# Designing a minibinder against tRNA (cytidine(34)-2'-O)-methyltransferase

The target is tRNA (cytidine(34)-2'-O)-methyltransferase from Pseudomonadota.

Target sequence: MGHSIDIALFEPQIPPNTGNILRLCANTQSHLHLIQPMGFEINEKTLKRAALDYITPNCYTIYPDIDTFLAKQIHKKIWCASTKANTPYHKIRYSPGNILLFGAETHGLPVNILKNYASIRIPMAPDQRSLNLSNSVAIILYHALYQNDFFNLR

Starting binder: SPEEALARAAAMTLEELKRLFPGNREEALRELFGDYRPVAWVIYRRKIRAARAARGEPPDDDDDDQ

Structure prediction before any mutation:
Amino acid sequence: MGHSIDIALFEPQIPPNTGNILRLCANTQSHLHLIQPMGFEINEKTLKRAALDYITPNCYTIYPDIDTFLAKQIHKKIWCASTKANTPYHKIRYSPGNILLFGAETHGLPVNILKNYASIRIPMAPDQRSLNLSNSVAIILYHALYQNDFFNLR
Amino acid sequence: SPEEALARAAAMTLEELKRLFPGNREEALRELFGDYRPVAWVIYRRKIRAARAARGEPPDDDDDDQ
Repeated sequence: MGHSIDIALFEPQIPPNTGNILRLCANTQSHLHLIQPMGFEINEKTLKRAALDYITPNCYTIYPDIDTFLAKQIHKKIWCASTKANTPYHKIRYSPGNILLFGAETHGLPVNILKNYASIRIPMAPDQRSLNLSNSVAIILYHALYQNDFFNLR
Repeated sequence: SPEEALARAAAMTLEELKRLFPGNREEALRELFGDYRPVAWVIYRRKIRAARAARGEPPDDDDDDQ
């Protein structure tokens, strides 16, 4: 059970995005949930190559599929980030232990997940444009952290 | 409560759950599960995967009407 806000990435496709998010989560003491399949590996060697070798395995968890992730997190409140959501991310209250779930860069979140879980969106100009995944995570995470007085971050 | 939602969904047959989720029965889902619809969804998915395994099929997300 986490004391902060967790981040979950569904089938992340772009290694630099995941690397940036892993660093962000380490800096904010947010646990990172990674849901396979991914187009790359995360292990001691790949982390060292990305200058993330200070990241320990207890900072992230890898799941074989989304059903396994959702089952293991059945008691947690999960907020799905989607450009299709009706609720702006700033209109809700984030509590300790909440998980922010983000879709793959290429294909987003499955429709059946979006139908069954609460969803949030980042307000944007109407010209429809996807934000970079790492930017989207940082925007919503830091708002949720702000609402909780940044827990024990300085 | 999430425990009540879990127990309720666990007690339902796969056929009963198939009428709710694929059919998008929003009113029934809200009445039965309220804010804990995600819990019921997880149980539904577990039952689908168990049924597919019992038939020797891969754990696929495909249509479960078969």

All structures and outcomes here are computed by a structural model, and none has been verified by measurement.

## 1. R37->T and R49->Y

For predicted binding, R37->T with R49->Y is very harmful. In the starting design, binder R37 hydrogen-bonds to and packs against target N116, while binder R49 forms salt bridges with target D65 and D67. Both sit in helix 4. The variant has no reliable docked position, plausibly because threonine lacks arginine's reach and tyrosine lacks its charge. The start remains the incumbent.

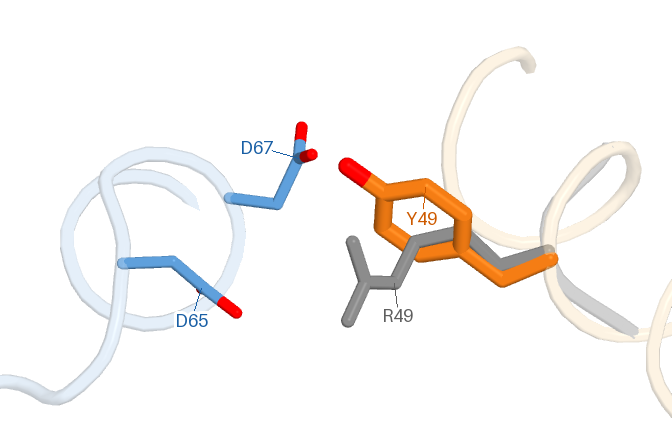
R49->Y overlaid on the earlier pose near target D65 and D67, with the old side chain gray, the new one orange and target residues blue. Each close-up shows one of several predicted models, with close polar atoms joined by dashes; the text goes by what most predictions agree on, which may be fewer bonds.

## 2. D62->P and D63->N

The variant with D62->P and D63->N is predicted to bind more strongly than the incumbent. Neither aspartate, in the binder's acidic tail, held a steady contact. Now the backbone of P62 hydrogen-bonds to target N112, while N63 packs against target P110 and hydrogen-bonds to the backbone of V111 and N112. Binder W41 also gains contact with target I113.

A stiffer, less negative tail may settle more easily near the target's acidic residues. Both mutations are kept.

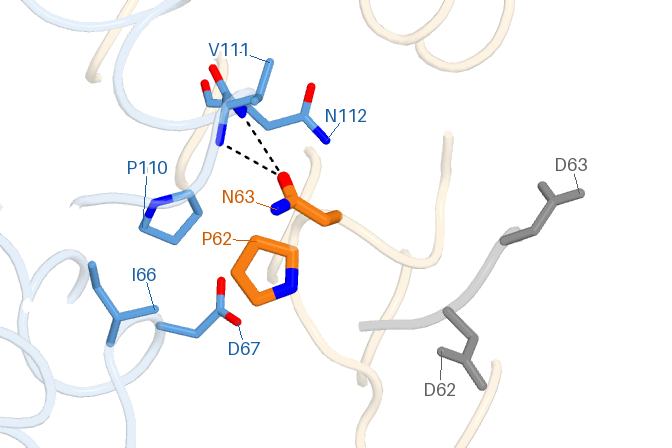
D62->P and D63->N near target P110, V111 and N112, with the old binder overlaid on the new pose.

## 3. F21->T and R45->K

Relative to the incumbent, F21->T with R45->K makes the modelled interaction much weaker. Binder F21, in helix 2, rested against target N116, and R45, in helix 4, formed a salt bridge with target D67. The variant cannot be placed with confidence. Lysine keeps the charge but not arginine's broad hydrogen-bonding group, and threonine offers less surface than phenylalanine, so either could be responsible.

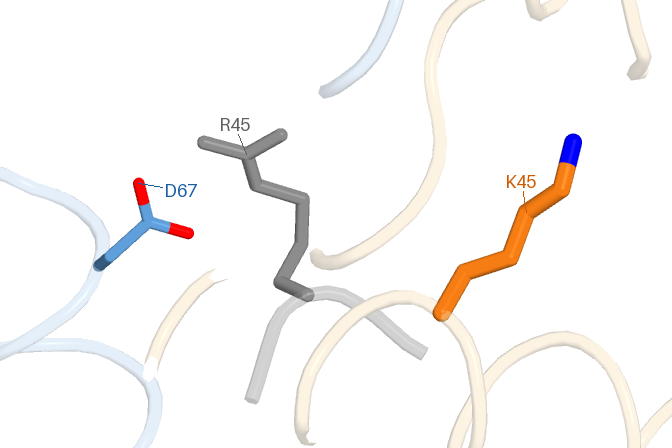
R45->K overlaid on the earlier pose beside target D67.

## 4. W41->N and V42->L

Under W41->N and V42->L, predicted affinity moves sharply downward. In helix 4, binder W41 lay against target N112, I113, N116 and Y117, and binder V42 against target L70, A71 and I74. No dependable complex emerges. A small, polar asparagine probably cannot cover what the ring did, and leucine may crowd the valine's site.

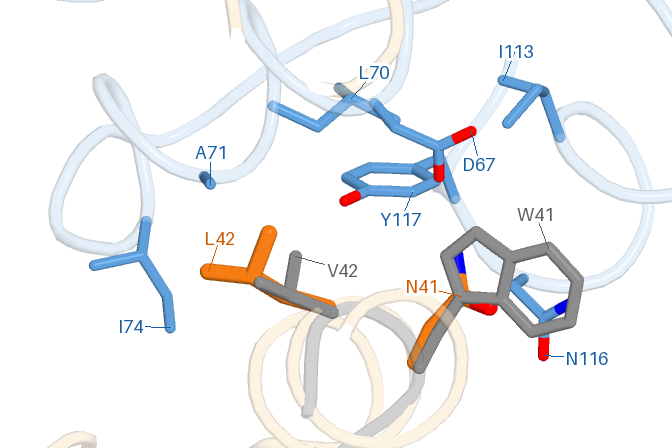
W41->N and V42->L overlaid on the earlier pose among target L70, A71, I74, I113, N116 and Y117.

## 5. V42->I and R45->K

For the variant with V42->I and R45->K, expected binding strength shrinks greatly. These mutations look conservative, yet the docking becomes uncertain. Isoleucine adds a carbon where binder V42 met target L70, A71 and I74, and lysine alters the group facing target D67. R45->K also appeared in variant 3, which makes it a suspect, though it is never tested alone.

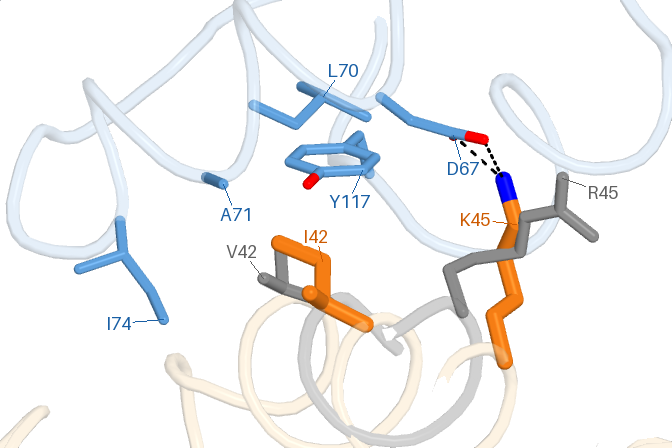
V42->I and R45->K with target D67, L70, A71 and I74.

## 6. W41->F and R46->L

The predicted effect of W41->F with R46->L on binding is favorable. Binder F41 touches the same target residues as the tryptophan (N112, I113, N116 and Y117), so a smaller aromatic ring seems sufficient. Next along helix 4 from R45, binder R46 had no steady partner, and L46 only grazes target A71.

Meanwhile, binder N63 loses its hydrogen bonds to the backbone of target V111 and N112, and binder D60 approaches the similarly charged target D67. The contacts do not readily explain the gain. Both mutations enter the incumbent.

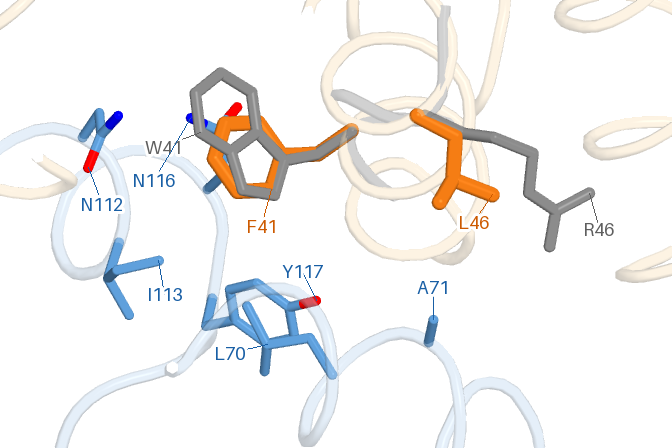
W41->F and R46->L with target L70, A71, N112, I113, N116 and Y117.

## 7. R45->Y and D64->E

For modelled binding, R45->Y with D64->E is severely harmful. Binder D64, in the tail, only brushed target N112, whereas binder R45 was paired with target D67. With no trustworthy pose to inspect, the likelier cause is that a neutral tyrosine cannot supply that salt bridge.

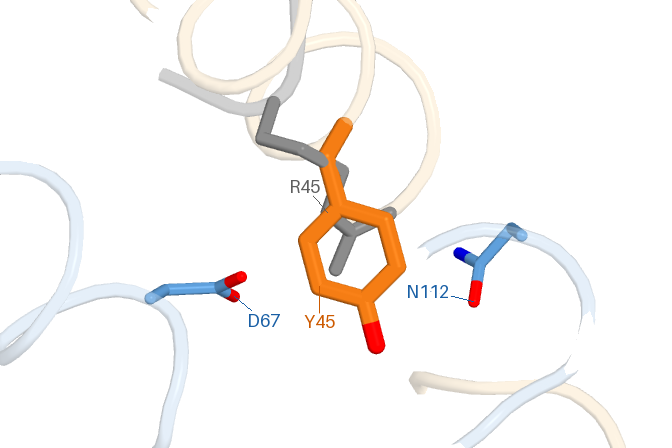
R45->Y beside target D67 and N112.

## 8. R49->Y and D64->N

The variant with R49->Y and D64->N is expected to bind far more weakly than the incumbent. This one still docks, so the loss is visible: binder R49's salt bridges to target D65 and D67 disappear, and Y49 finds no steady partner. Binder N64 gives up only a glancing contact with target N112.

Binder D60 is no longer close to target D67, but any relief from repulsion is evidently too small. Together with variant 1, this suggests that position 49 needs its positive charge.

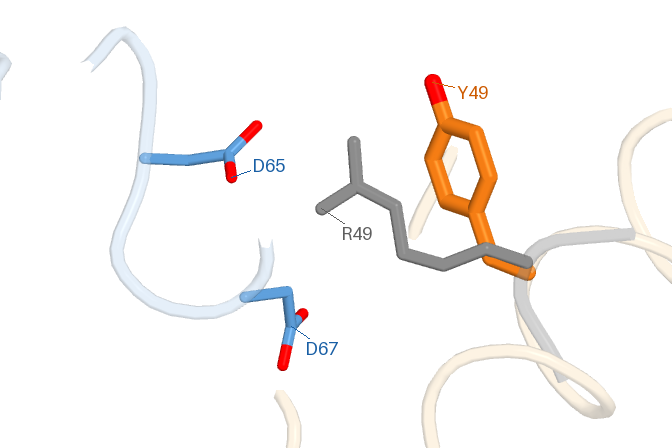
R49->Y beside target D65 and D67.

## 9. E26->D

Relative to the incumbent, E26->D makes the predicted interaction stronger. This position in binder helix 3 has no steady target contact before or after, so the interface offers no explanation. The shorter side chain might influence the binder's own fold, but that is a guess. D26 is carried forward.

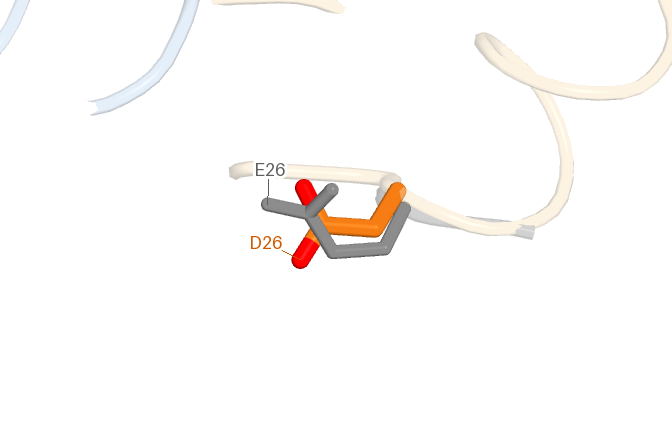
E26->D, with no target residue near enough to draw.

## 10. P2->V and D61->K

Under P2->V and D61->K, computed affinity barely moves. Neither original residue had a steady contact. In helix 1, binder V2 now packs against target H75, and binder L6 picks up target I74. In the tail, K61 finds no partner, and binder D60 no longer sits near target D67.

However, the incumbent's tail has by now settled with P62 against target F10 and N63 hydrogen-bonded to target E11, and this variant loses both interactions. Gains and losses may cancel. The incumbent stays.

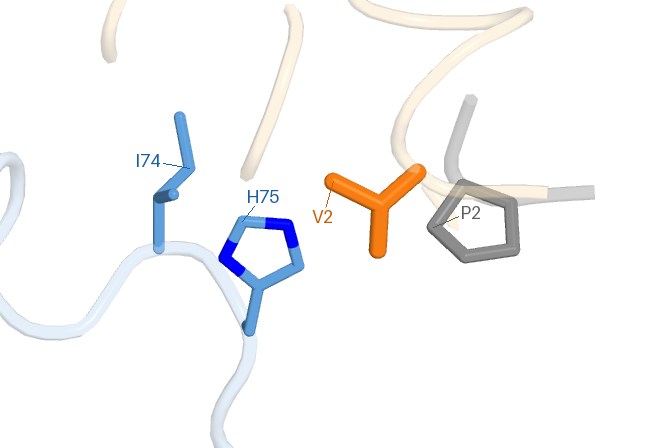
P2->V beside target I74 and H75.

## 11. V39->D and R45->H

For the variant with V39->D and R45->H, predicted binding strength shrinks drastically. Binder V39, in helix 4, packed against target I74, a hydrophobic surface poorly suited to a carboxylate. Histidine is shorter than binder R45 and mostly neutral, making it a poor partner for target D67. Either could explain why no convincing pose is found.

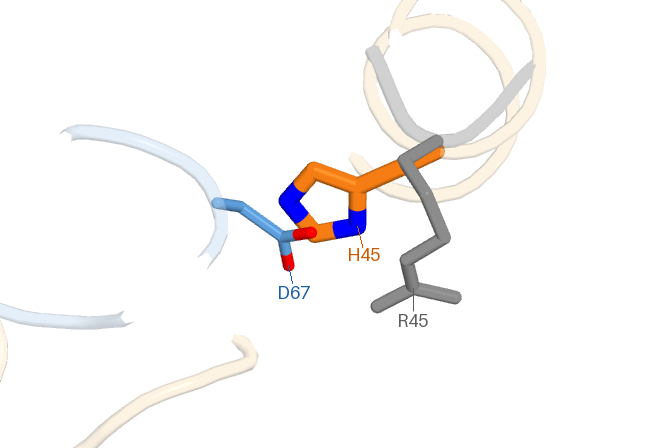
R45->H overlaid on the earlier pose beside target D67.

## 12. N24->Q and P38->Q

The computed effect of N24->Q with P38->Q on binding is strongly unfavorable. Binder N24, in a loop, hardly reached target K115, while binder P38 sat against target Y117. The model cannot settle on a complex. Proline packs well on aromatic rings and may help start helix 4, so its loss is the more plausible cause.

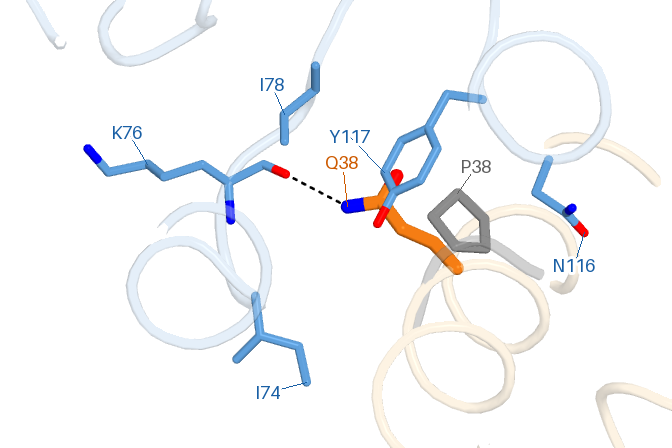
P38->Q with target I74, N116 and Y117.

## 13. N24->H and P62->I

For expected binding, N24->H with P62->I is very harmful. Binder N24 made only a marginal contact with target K115, but binder P62 nestled against target F10 and I66. The variant's placement is unreliable. Isoleucine is also hydrophobic, so proline's compact shape or backbone restraint may be what matters, unless the mutation at 24 is responsible.

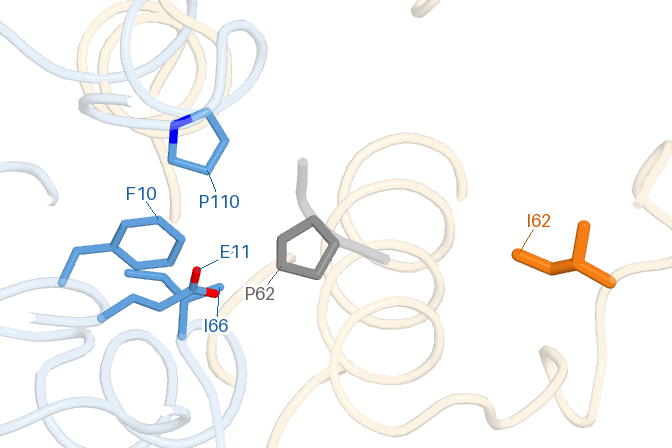
P62->I overlaid on the earlier pose near target F10, E11, I66 and P110.

## 14. R37->E and L46->H

The variant with R37->E and L46->H has much weaker predicted binding than the incumbent. Binder R37 hydrogen-bonded to target N116 and the backbone of K115, whereas binder L46 just skimmed target A71. No credible pose remains. Glutamate cannot donate a hydrogen bond to a backbone carbonyl as arginine can, which points tentatively to position 37.

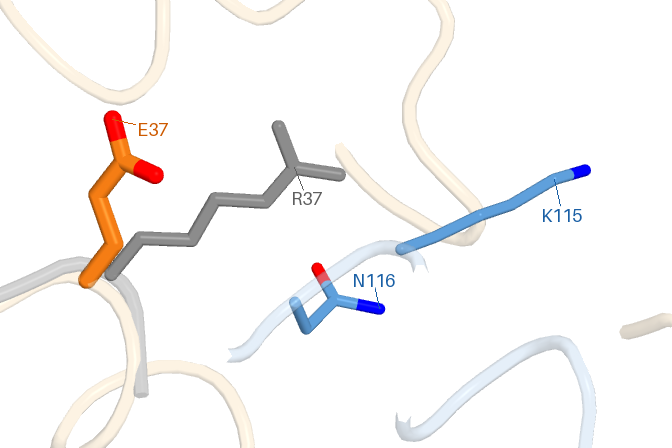
R37->E beside target K115 and N116.

## 15. N24->Y and P62->W

Relative to the incumbent, N24->Y with P62->W makes the computed interaction far weaker. Large rings replace both binder N24, at the fringe near target K115, and binder P62, against target F10 and I66. Docking is again uncertain, and extra hydrophobic bulk appears no substitute for proline. Still, every N24 replacement accompanies the loss of a proline, so these effects cannot be separated.

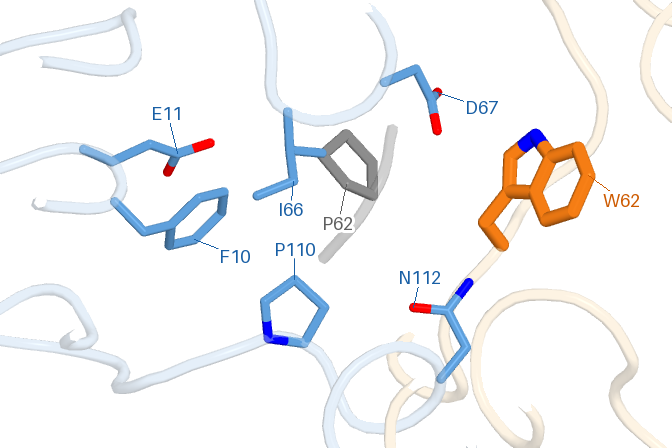
P62->W overlaid on the earlier pose near target F10, E11, I66 and P110.

## 16. R37->Q and N63->A

Under R37->Q and N63->A, modelled affinity drops steeply, although the binder still docks. Binder Q37 keeps a hydrogen bond to target N116 but loses the packing there and the bond to the K115 backbone. Binder A63 only brushes target P110, giving up N63's packing on target F10 and hydrogen bond to E11. Binder P62 also slips off target F10. Helix and tail both lose contacts, so both mutations may contribute.

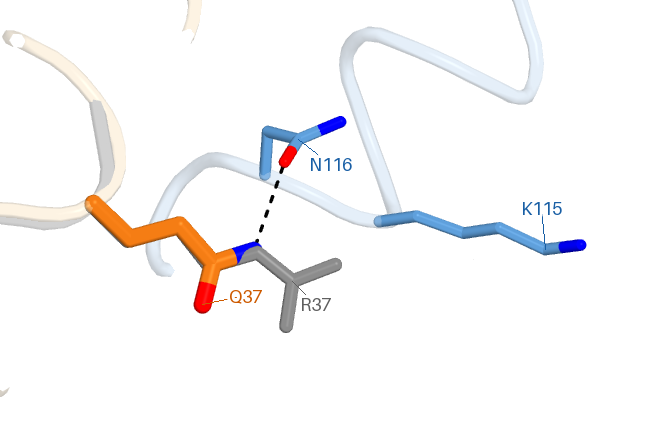
R37->Q beside target K115 and N116.

## 17. Y36->N and D64->A

For the variant with Y36->N and D64->A, predicted binding strength grows. Neither binder loop position holds a steady target contact before or after, so the cause is unclear. Asparagine might suit the turn into helix 4, and alanine makes the tail less acidic. Both mutations are kept.

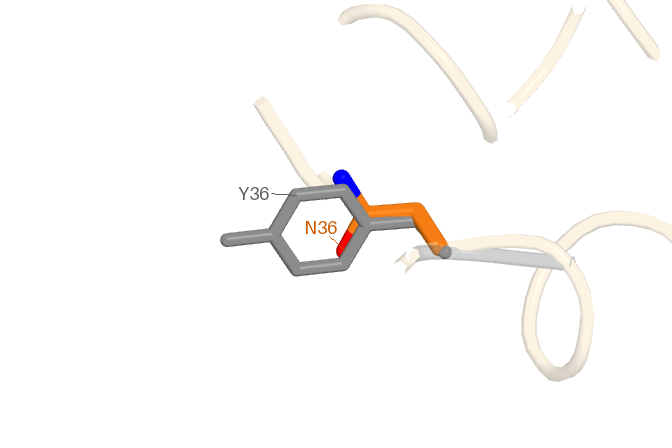
Y36->N, with no target residue near enough to draw.

## What the predictions favor

Variant 17 is the best design overall, with a confidently modelled interface and far stronger predicted binding than the start. It carries E26->D, Y36->N, W41->F, R46->L, D62->P, D63->N and D64->A.

Final binder: SPEEALARAAAMTLEELKRLFPGNRDEALRELFGDNRPVAFVIYRLKIRAARAARGEPPDDPNADQ

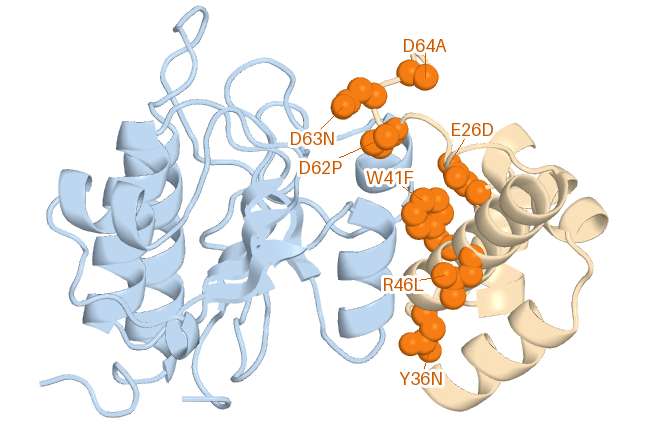
The final complex, with the target pale blue, the binder pale orange and side chains that differ from the start as orange spheres.

Most mutations came in pairs, so these preferences are inferences. Binder helix 4 carries most of the interface, and the predictions favor arginine at 45 and 49 against target D67 and, for 49, D65. They also favor arginine at 37, reaching target N116 and the K115 backbone.

Between these polar anchors, the target appears to want an aromatic ring at binder 41 against its N112, I113, N116 and Y117. Valines at binder 39 and 42 cover target I74 and, for 42, L70 and A71. Binder P38 meets target Y117, and binder F21 adds packing on target N116. In the tail, the favored residues are proline at 62, against target F10 and I66, and asparagine at 63, against target F10 and E11.

The models argue against replacing those arginines, even with lysine at 45, against enlarging V42 or P62, and against polar residues at binder 38, 39 or 41. The predicted gains come from keeping that core's chemistry while adjusting the acidic tail and positions with little direct contact.